Editing a minibinder against a GCN5 family acetyltransferase

The target is a GCN5 family acetyltransferase from an unclassified Marinomonas.

Target sequence: MKEVKEGKAFLESKRLKLRQWQESDLVAFAKLNSDPKVMKFFPNPLGREQSDKLAERLKANISENAYGLWALELLESNTFIGFVGLNKVEVGTGIPDAPMVEIGWRLDASHWGKGYAPEAAKLALDYAFRELKLDEVYSFTSLLNEPSQRVMQKIGMQNTNQDFDHGMLEEGHRLRRHCLYRISSDDWLLTK

Starting binder, the first template: MITEEEFEALRSEIENLDENDAQAVIAAYGMIFSLDMTSEQRAELRERLDEKAGFIRAEYLMMH

All structures and binding outcomes here are computed predictions, not measurements.

Mutant 1 carries F33G, A53N, F55Q and M63F. In the template, Phe33 lies on target Met168, Leu169 and Glu170, Ala53 grazes target Gln50, Phe55 covers the target helix from Gln50 to Arg57, and Met63 meets target Leu69 and Glu102. All told, this mutant is predicted to bind far more weakly. Phe63 finds three target leucines, but Gly33 has no steady partner, Gln55 covers less of the helix, and the binder shifts. Losing two aromatic contacts may outweigh the one gained.

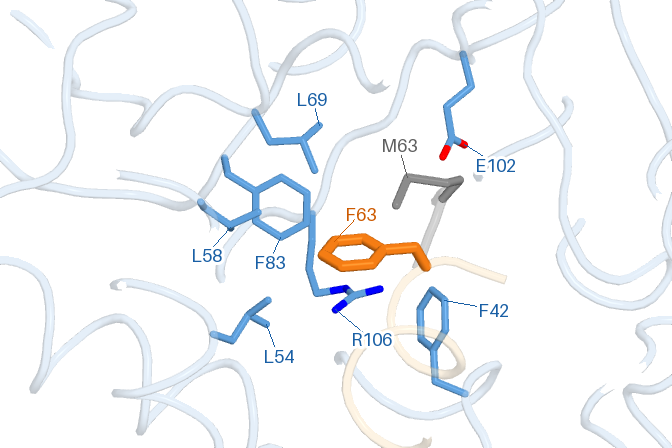
M63F near target Leu54, Leu58 and Leu69, with the old side chain gray, the new one orange and target residues blue. Throughout, dashed lines are the polar contacts of just the one model drawn; the text goes by what most predictions agree on, which may be fewer bonds.

Mutant 2 pairs E59I with Y60F. Binder Glu59 forms a salt bridge with target Arg57 and a hydrogen bond with target Asn87, while the backbone of Tyr60 bonds to target His166. As modeled, the pair appears to impair binding. Ile59 touches target Leu54 and Leu58, and Phe60 keeps the backbone bond and adds target Met168. Hydrophobic contact seems a poor substitute for the carboxylate's polar bonds.

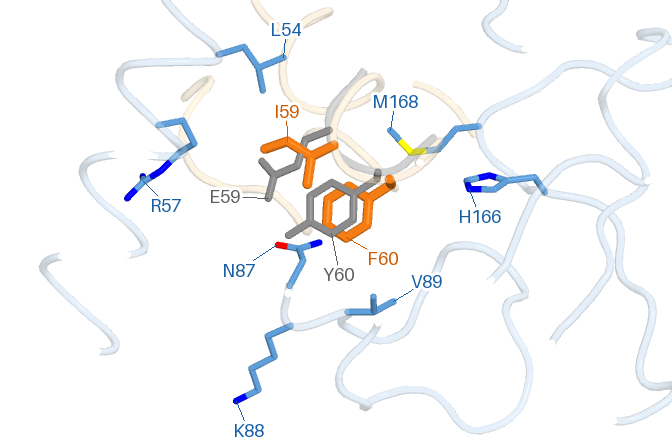
Y60F and E59I with target Leu54, Arg57, Asn87 and Met168.

Mutant 3 combines F7Y, M37L, I56L and L61F. Binder Phe7 and Met37 have no steady target contact, Ile56 leans on target Arg57, and Leu61 sits among target Pro43, His166, Met168 and Leu169. The predicted effect on binding is about neutral, so the template stays. Leu56 and Phe61 retain those partners, and Phe61 adds target Phe42 and a backbone bond to target Arg106. These hydrophobic exchanges appear tolerated.

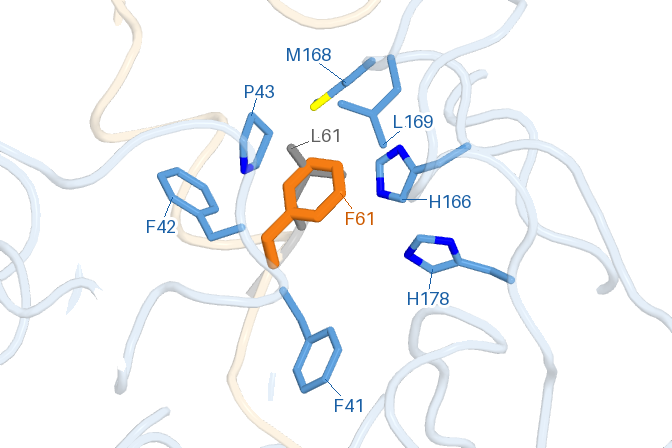
L61F among target Phe42, Pro43, His166 and Leu169.

Mutant 4 makes Y29F, E51Q, E59Y and M62I. These binder positions touch target Met168, Gln50, Arg57 with Asn87, and Phe42, respectively. Looking at the four edits, the computed verdict is unfavorable. Phe29 and Gln51 keep their contacts, and Ile62 trades target Phe42 for a backbone bond to target Arg106. Tyr59 hydrogen-bonds to target Asn61 and Asn87 but cannot form the salt bridge, a plausible cost.

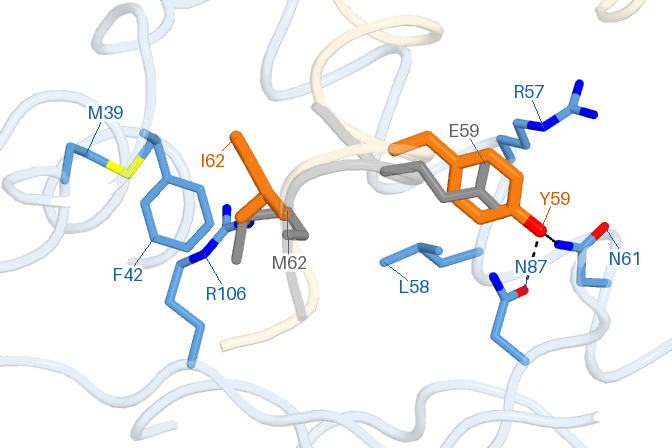
E59Y and M62I with target Phe42, Arg57, Asn61 and Arg106.

Mutant 5 carries G30V and M63T. Binder Gly30 only brushes target Gly167, and Met63 rests on target Leu69 and Glu102. This mutant shows better predicted binding and becomes the template. Val30 now sits against target Gly167, while Thr63 lightly touches the target strand from Glu102 to Trp105. Valine may fill a gap, or the smaller threonine may fit better by the strand; the two effects are not separated.

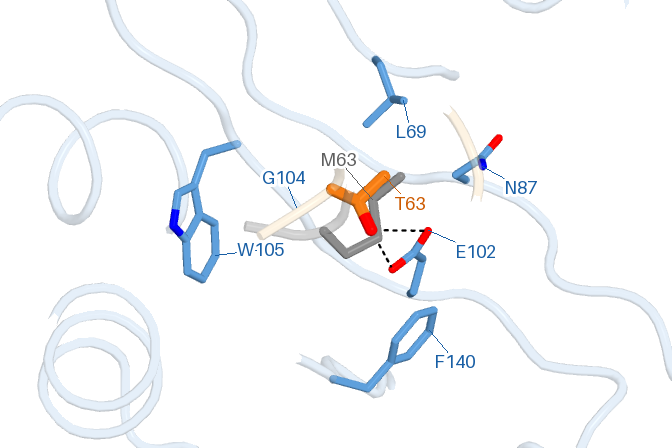
M63T beside target Leu69, Glu102, Gly104 and Trp105.

Mutant 6 introduces Y29V, V30N, F33Y and I56E. Binder Tyr29, Val30 and Phe33 line the target loop from Gly167 to Glu170, and Ile56 touches target Arg57. Predicted binding is far worse than the template's. No reliable bound arrangement emerges, so the new contacts are unknown. Making this largely hydrophobic face more polar may be responsible.

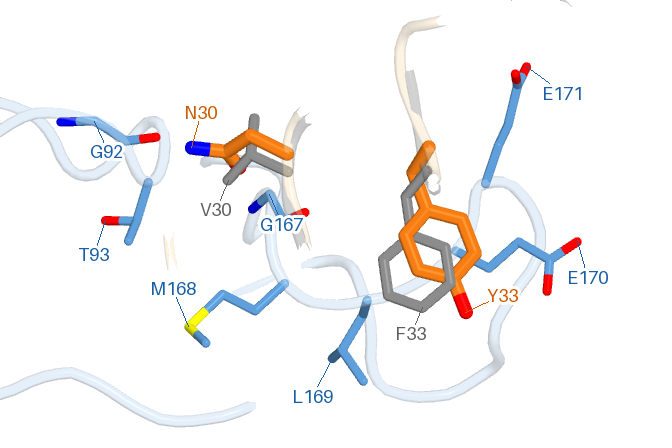
F33Y and V30N, laid onto the template's pose, near target Gly167, Met168 and Glu170.

Mutant 7 has E19A, Q23D, F33A and R57D. Binder Glu19 pairs with target Lys53, Gln23 touches target Glu90, and Phe33 covers the target's Met168 loop. Binder Arg57 contacts target Pro43 and bonds to the target Met168 backbone. Taken together, the edits are expected to weaken binding. Ala33 and Asp57 still reach the loop, but the Lys53 salt bridge and the bond from position 57 disappear. Asp23 disengages, perhaps repelled by target Glu90.

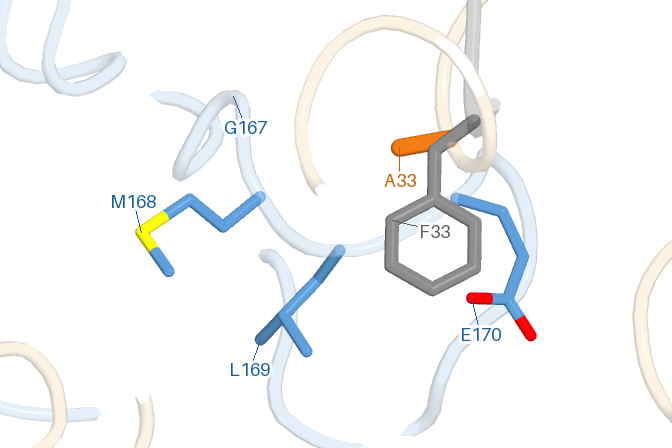
F33A against target Gly167, Met168, Leu169 and Glu170.

Mutant 8 combines E19K, V30E, I56K and E59N. Binder Glu19 and Glu59 form salt bridges with target Lys53 and Arg57, Ile56 touches that arginine, and Val30 meets target Gly167. In the model, these edits appear to impair binding severely. The binder cannot be placed with confidence, so contacts offer no explanation. Plausibly, replacing both acids and adding lysines sets up repulsion with the target's basic helix.

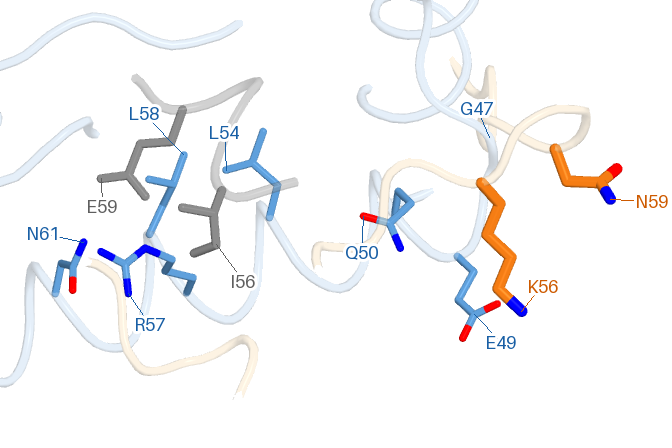
E59N and I56K, laid onto the template's pose, near target Leu54, Arg57 and Leu58.

Mutant 9 carries F55T, I56Q, R57Y and M62W. Binder Phe55 and Ile56 lie on the target's Gln50 helix, binder Arg57 touches target Pro43 and Met168, and Met62 meets target Phe83 in this template. The computed effect is unfavorable for binding. Trp62 settles among target Phe42, Pro43 and His166, but Thr55 and Gln56 lose their hold and the binder shifts. The tryptophan's contacts apparently cannot make up for the lost helix packing.

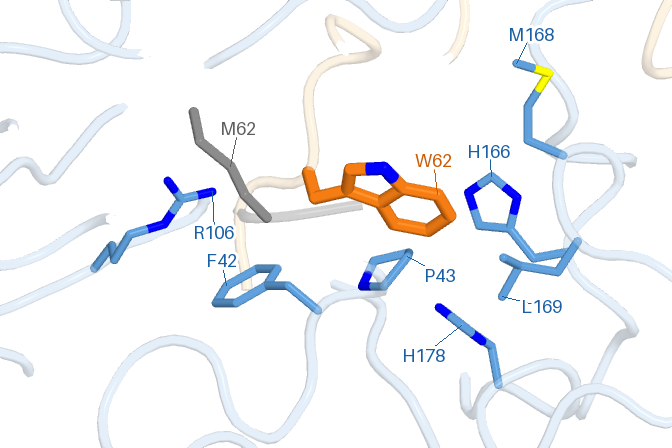
M62W among target Phe42, Pro43, Arg106 and His166.

Mutant 10 makes F33N, F55H, R57L and M62G. Binder Phe33 and Arg57 hold the target's Met168 loop, Phe55 its Gln50 helix, and Met62 its Phe83. For this set, the predicted verdict is favorable, and all four edits enter the template. Asn33 hydrogen-bonds to the backbone of target Gly167, Met168 and Leu169. His55 retains target Lys53 and Leu54, Leu57 retains target Met168, and Gly62 makes only glancing contact. An amide may suit the loop's exposed backbone, although no edit is tested alone.

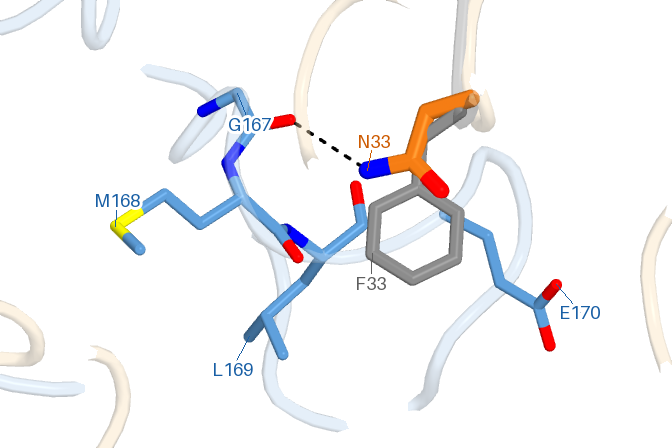
F33N beside target Gly167, Met168, Leu169 and Glu170.

Mutant 11 introduces I26H, E51Q, E59A and L61E. Binder Ile26 touches target Thr93 and Met168, Glu51 grazes target Gln50, Glu59 bonds to target Arg57 and Asn87, and Leu61 nestles among target Phe42, Pro43, His166 and Leu169. The mutant shows much poorer modeled binding. His26 bonds to the backbone of target Gly92 and Thr93, but Ala59 loses both polar links and Glu61 keeps only target Phe42 and Pro43. A charge in this mostly hydrophobic pocket probably adds to the cost.

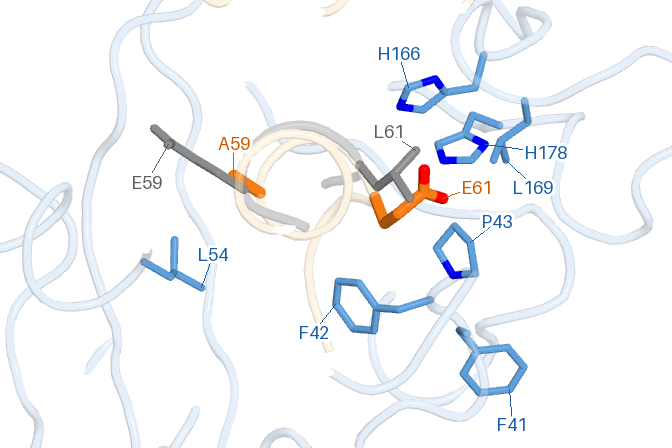
L61E and E59A with target Phe42, Pro43, Leu54 and Leu169.

Mutant 12 pairs I26V with R46N. Binder Ile26 rests on target Thr93 and Met168, and binder Arg46 bonds to that methionine's backbone. Expected binding is about on par with the template's, and neither edit is kept. Val26 retains only target Met168, and Asn46 skims target Glu170. New contacts from binder Val30 and Arg42 to this loop may offset the losses.

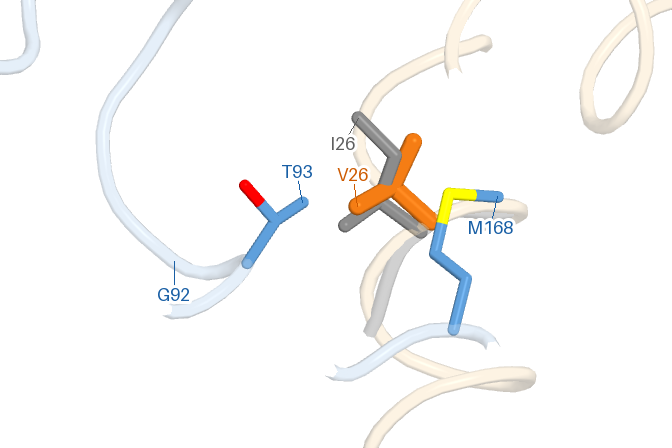
I26V near target Gly92, Thr93 and Met168.

Mutant 13 carries E59R and Y60R. Binder Glu59 forms its salt bridge with target Arg57, and in this template Tyr60 hydrogen-bonds to the same arginine. Overall, the mutant is predicted to bind much more weakly. Arg59 pairs with target Glu102 instead, and Arg60 bonds to the backbone of target Lys88. Both abandon target Arg57, which suggests repulsion between like charges.

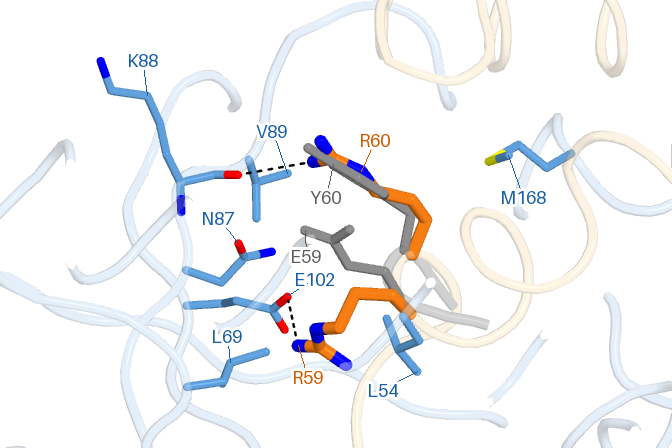
Y60R and E59R with target Leu54, Lys88, Glu102 and Met168.

Mutant 14 combines I26V, A28L, R46N and Y60N. Binder Ile26 and Arg46 both engage target Met168, Ala28 has no steady partner, and Tyr60 bonds to target Arg57 and His166. As modeled, the combination appears to enhance binding, and it becomes the template. Asn60 keeps the backbone bond to target His166 and touches target Met168, while Leu28 stays off the interface. Since I26V with R46N was about neutral, the gain likely involves A28L, Y60N or both. The contacts do not clearly explain it.

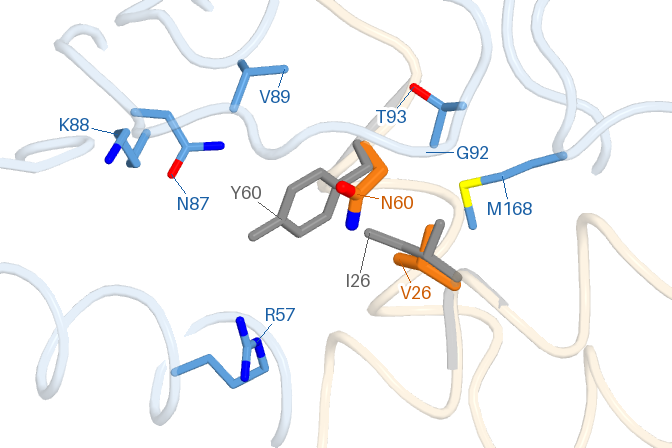
Y60N and I26V with target Arg57, Thr93 and Met168.

Mutant 15 makes H55T, A58E, E59A and H64F. Binder His55 lies on target Gln50, Lys53 and Leu54, Ala58 touches target Leu46, and Glu59 pairs with target Arg57. Binder His64 contacts target Phe42, Trp105 and Ser148. The predicted effect is strongly unfavorable. Glu58 gains a salt bridge with target Arg106, and Phe64 reaches target Val38 and Phe41. However, the bridges to target Arg57 and Lys53 vanish, as does the backbone bond from position 64 to target Trp105, and these losses probably dominate.

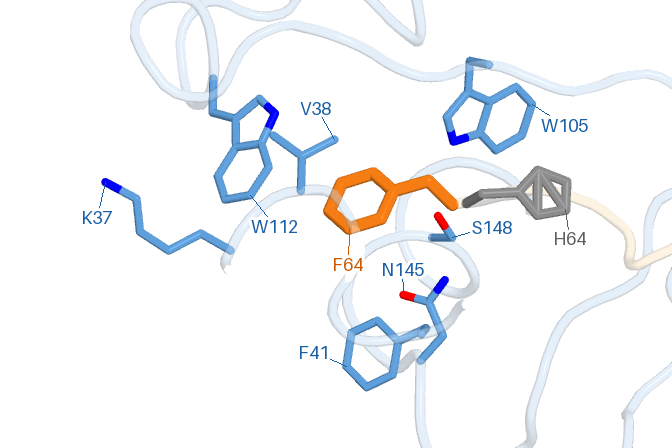
H64F near target Val38, Phe41, Trp105 and Ser148.

The best design overall is mutant 14, which carries I26V, A28L, G30V, F33N, R46N, F55H, R57L, Y60N, M62G and M63T. Its interface is modeled with confidence, and it is predicted to bind far better than the starting binder.

Final binder: MITEEEFEALRSEIENLDENDAQAVVALYVMINSLDMTSEQRAELNERLDEKAGHILAENLGTH

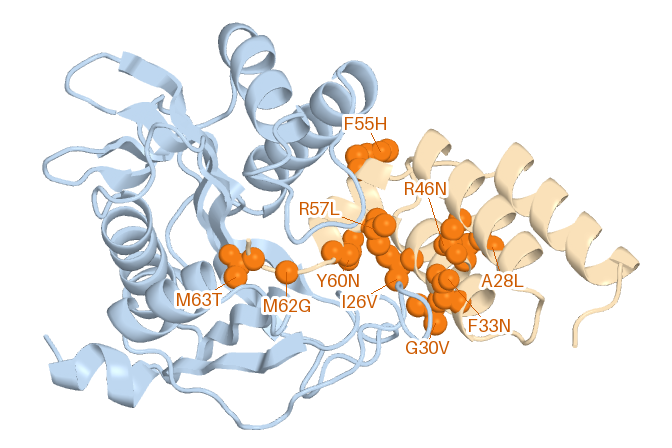
The final complex, with the target pale blue, the binder pale orange and side chains that differ from the start as orange spheres.

Because edits always come in groups, preferences at single positions are inferences. The predictions most consistently favor glutamate at binder position 59, opposite target Arg57: every mutant replacing it fares worse. Along the same target helix, they favor an acid at binder position 19, a ring at 55 and a hydrophobic side chain at 56. Against the target's Met168 loop, they favor valine at 30 and a hydrogen-bonding asparagine at 33, supported by aliphatic residues at 26 and 57.

In the binder's tail, the predictions favor leucine or phenylalanine at 61 for the pocket by target Phe42 and Pro43, and a small polar threonine at 63, which ends up bonded to target Trp105. They argue against positive charge facing target Lys53 and Arg57, polar side chains at 30 or 56, an acid at 61, and trading the salt bridge at 59 for extra packing.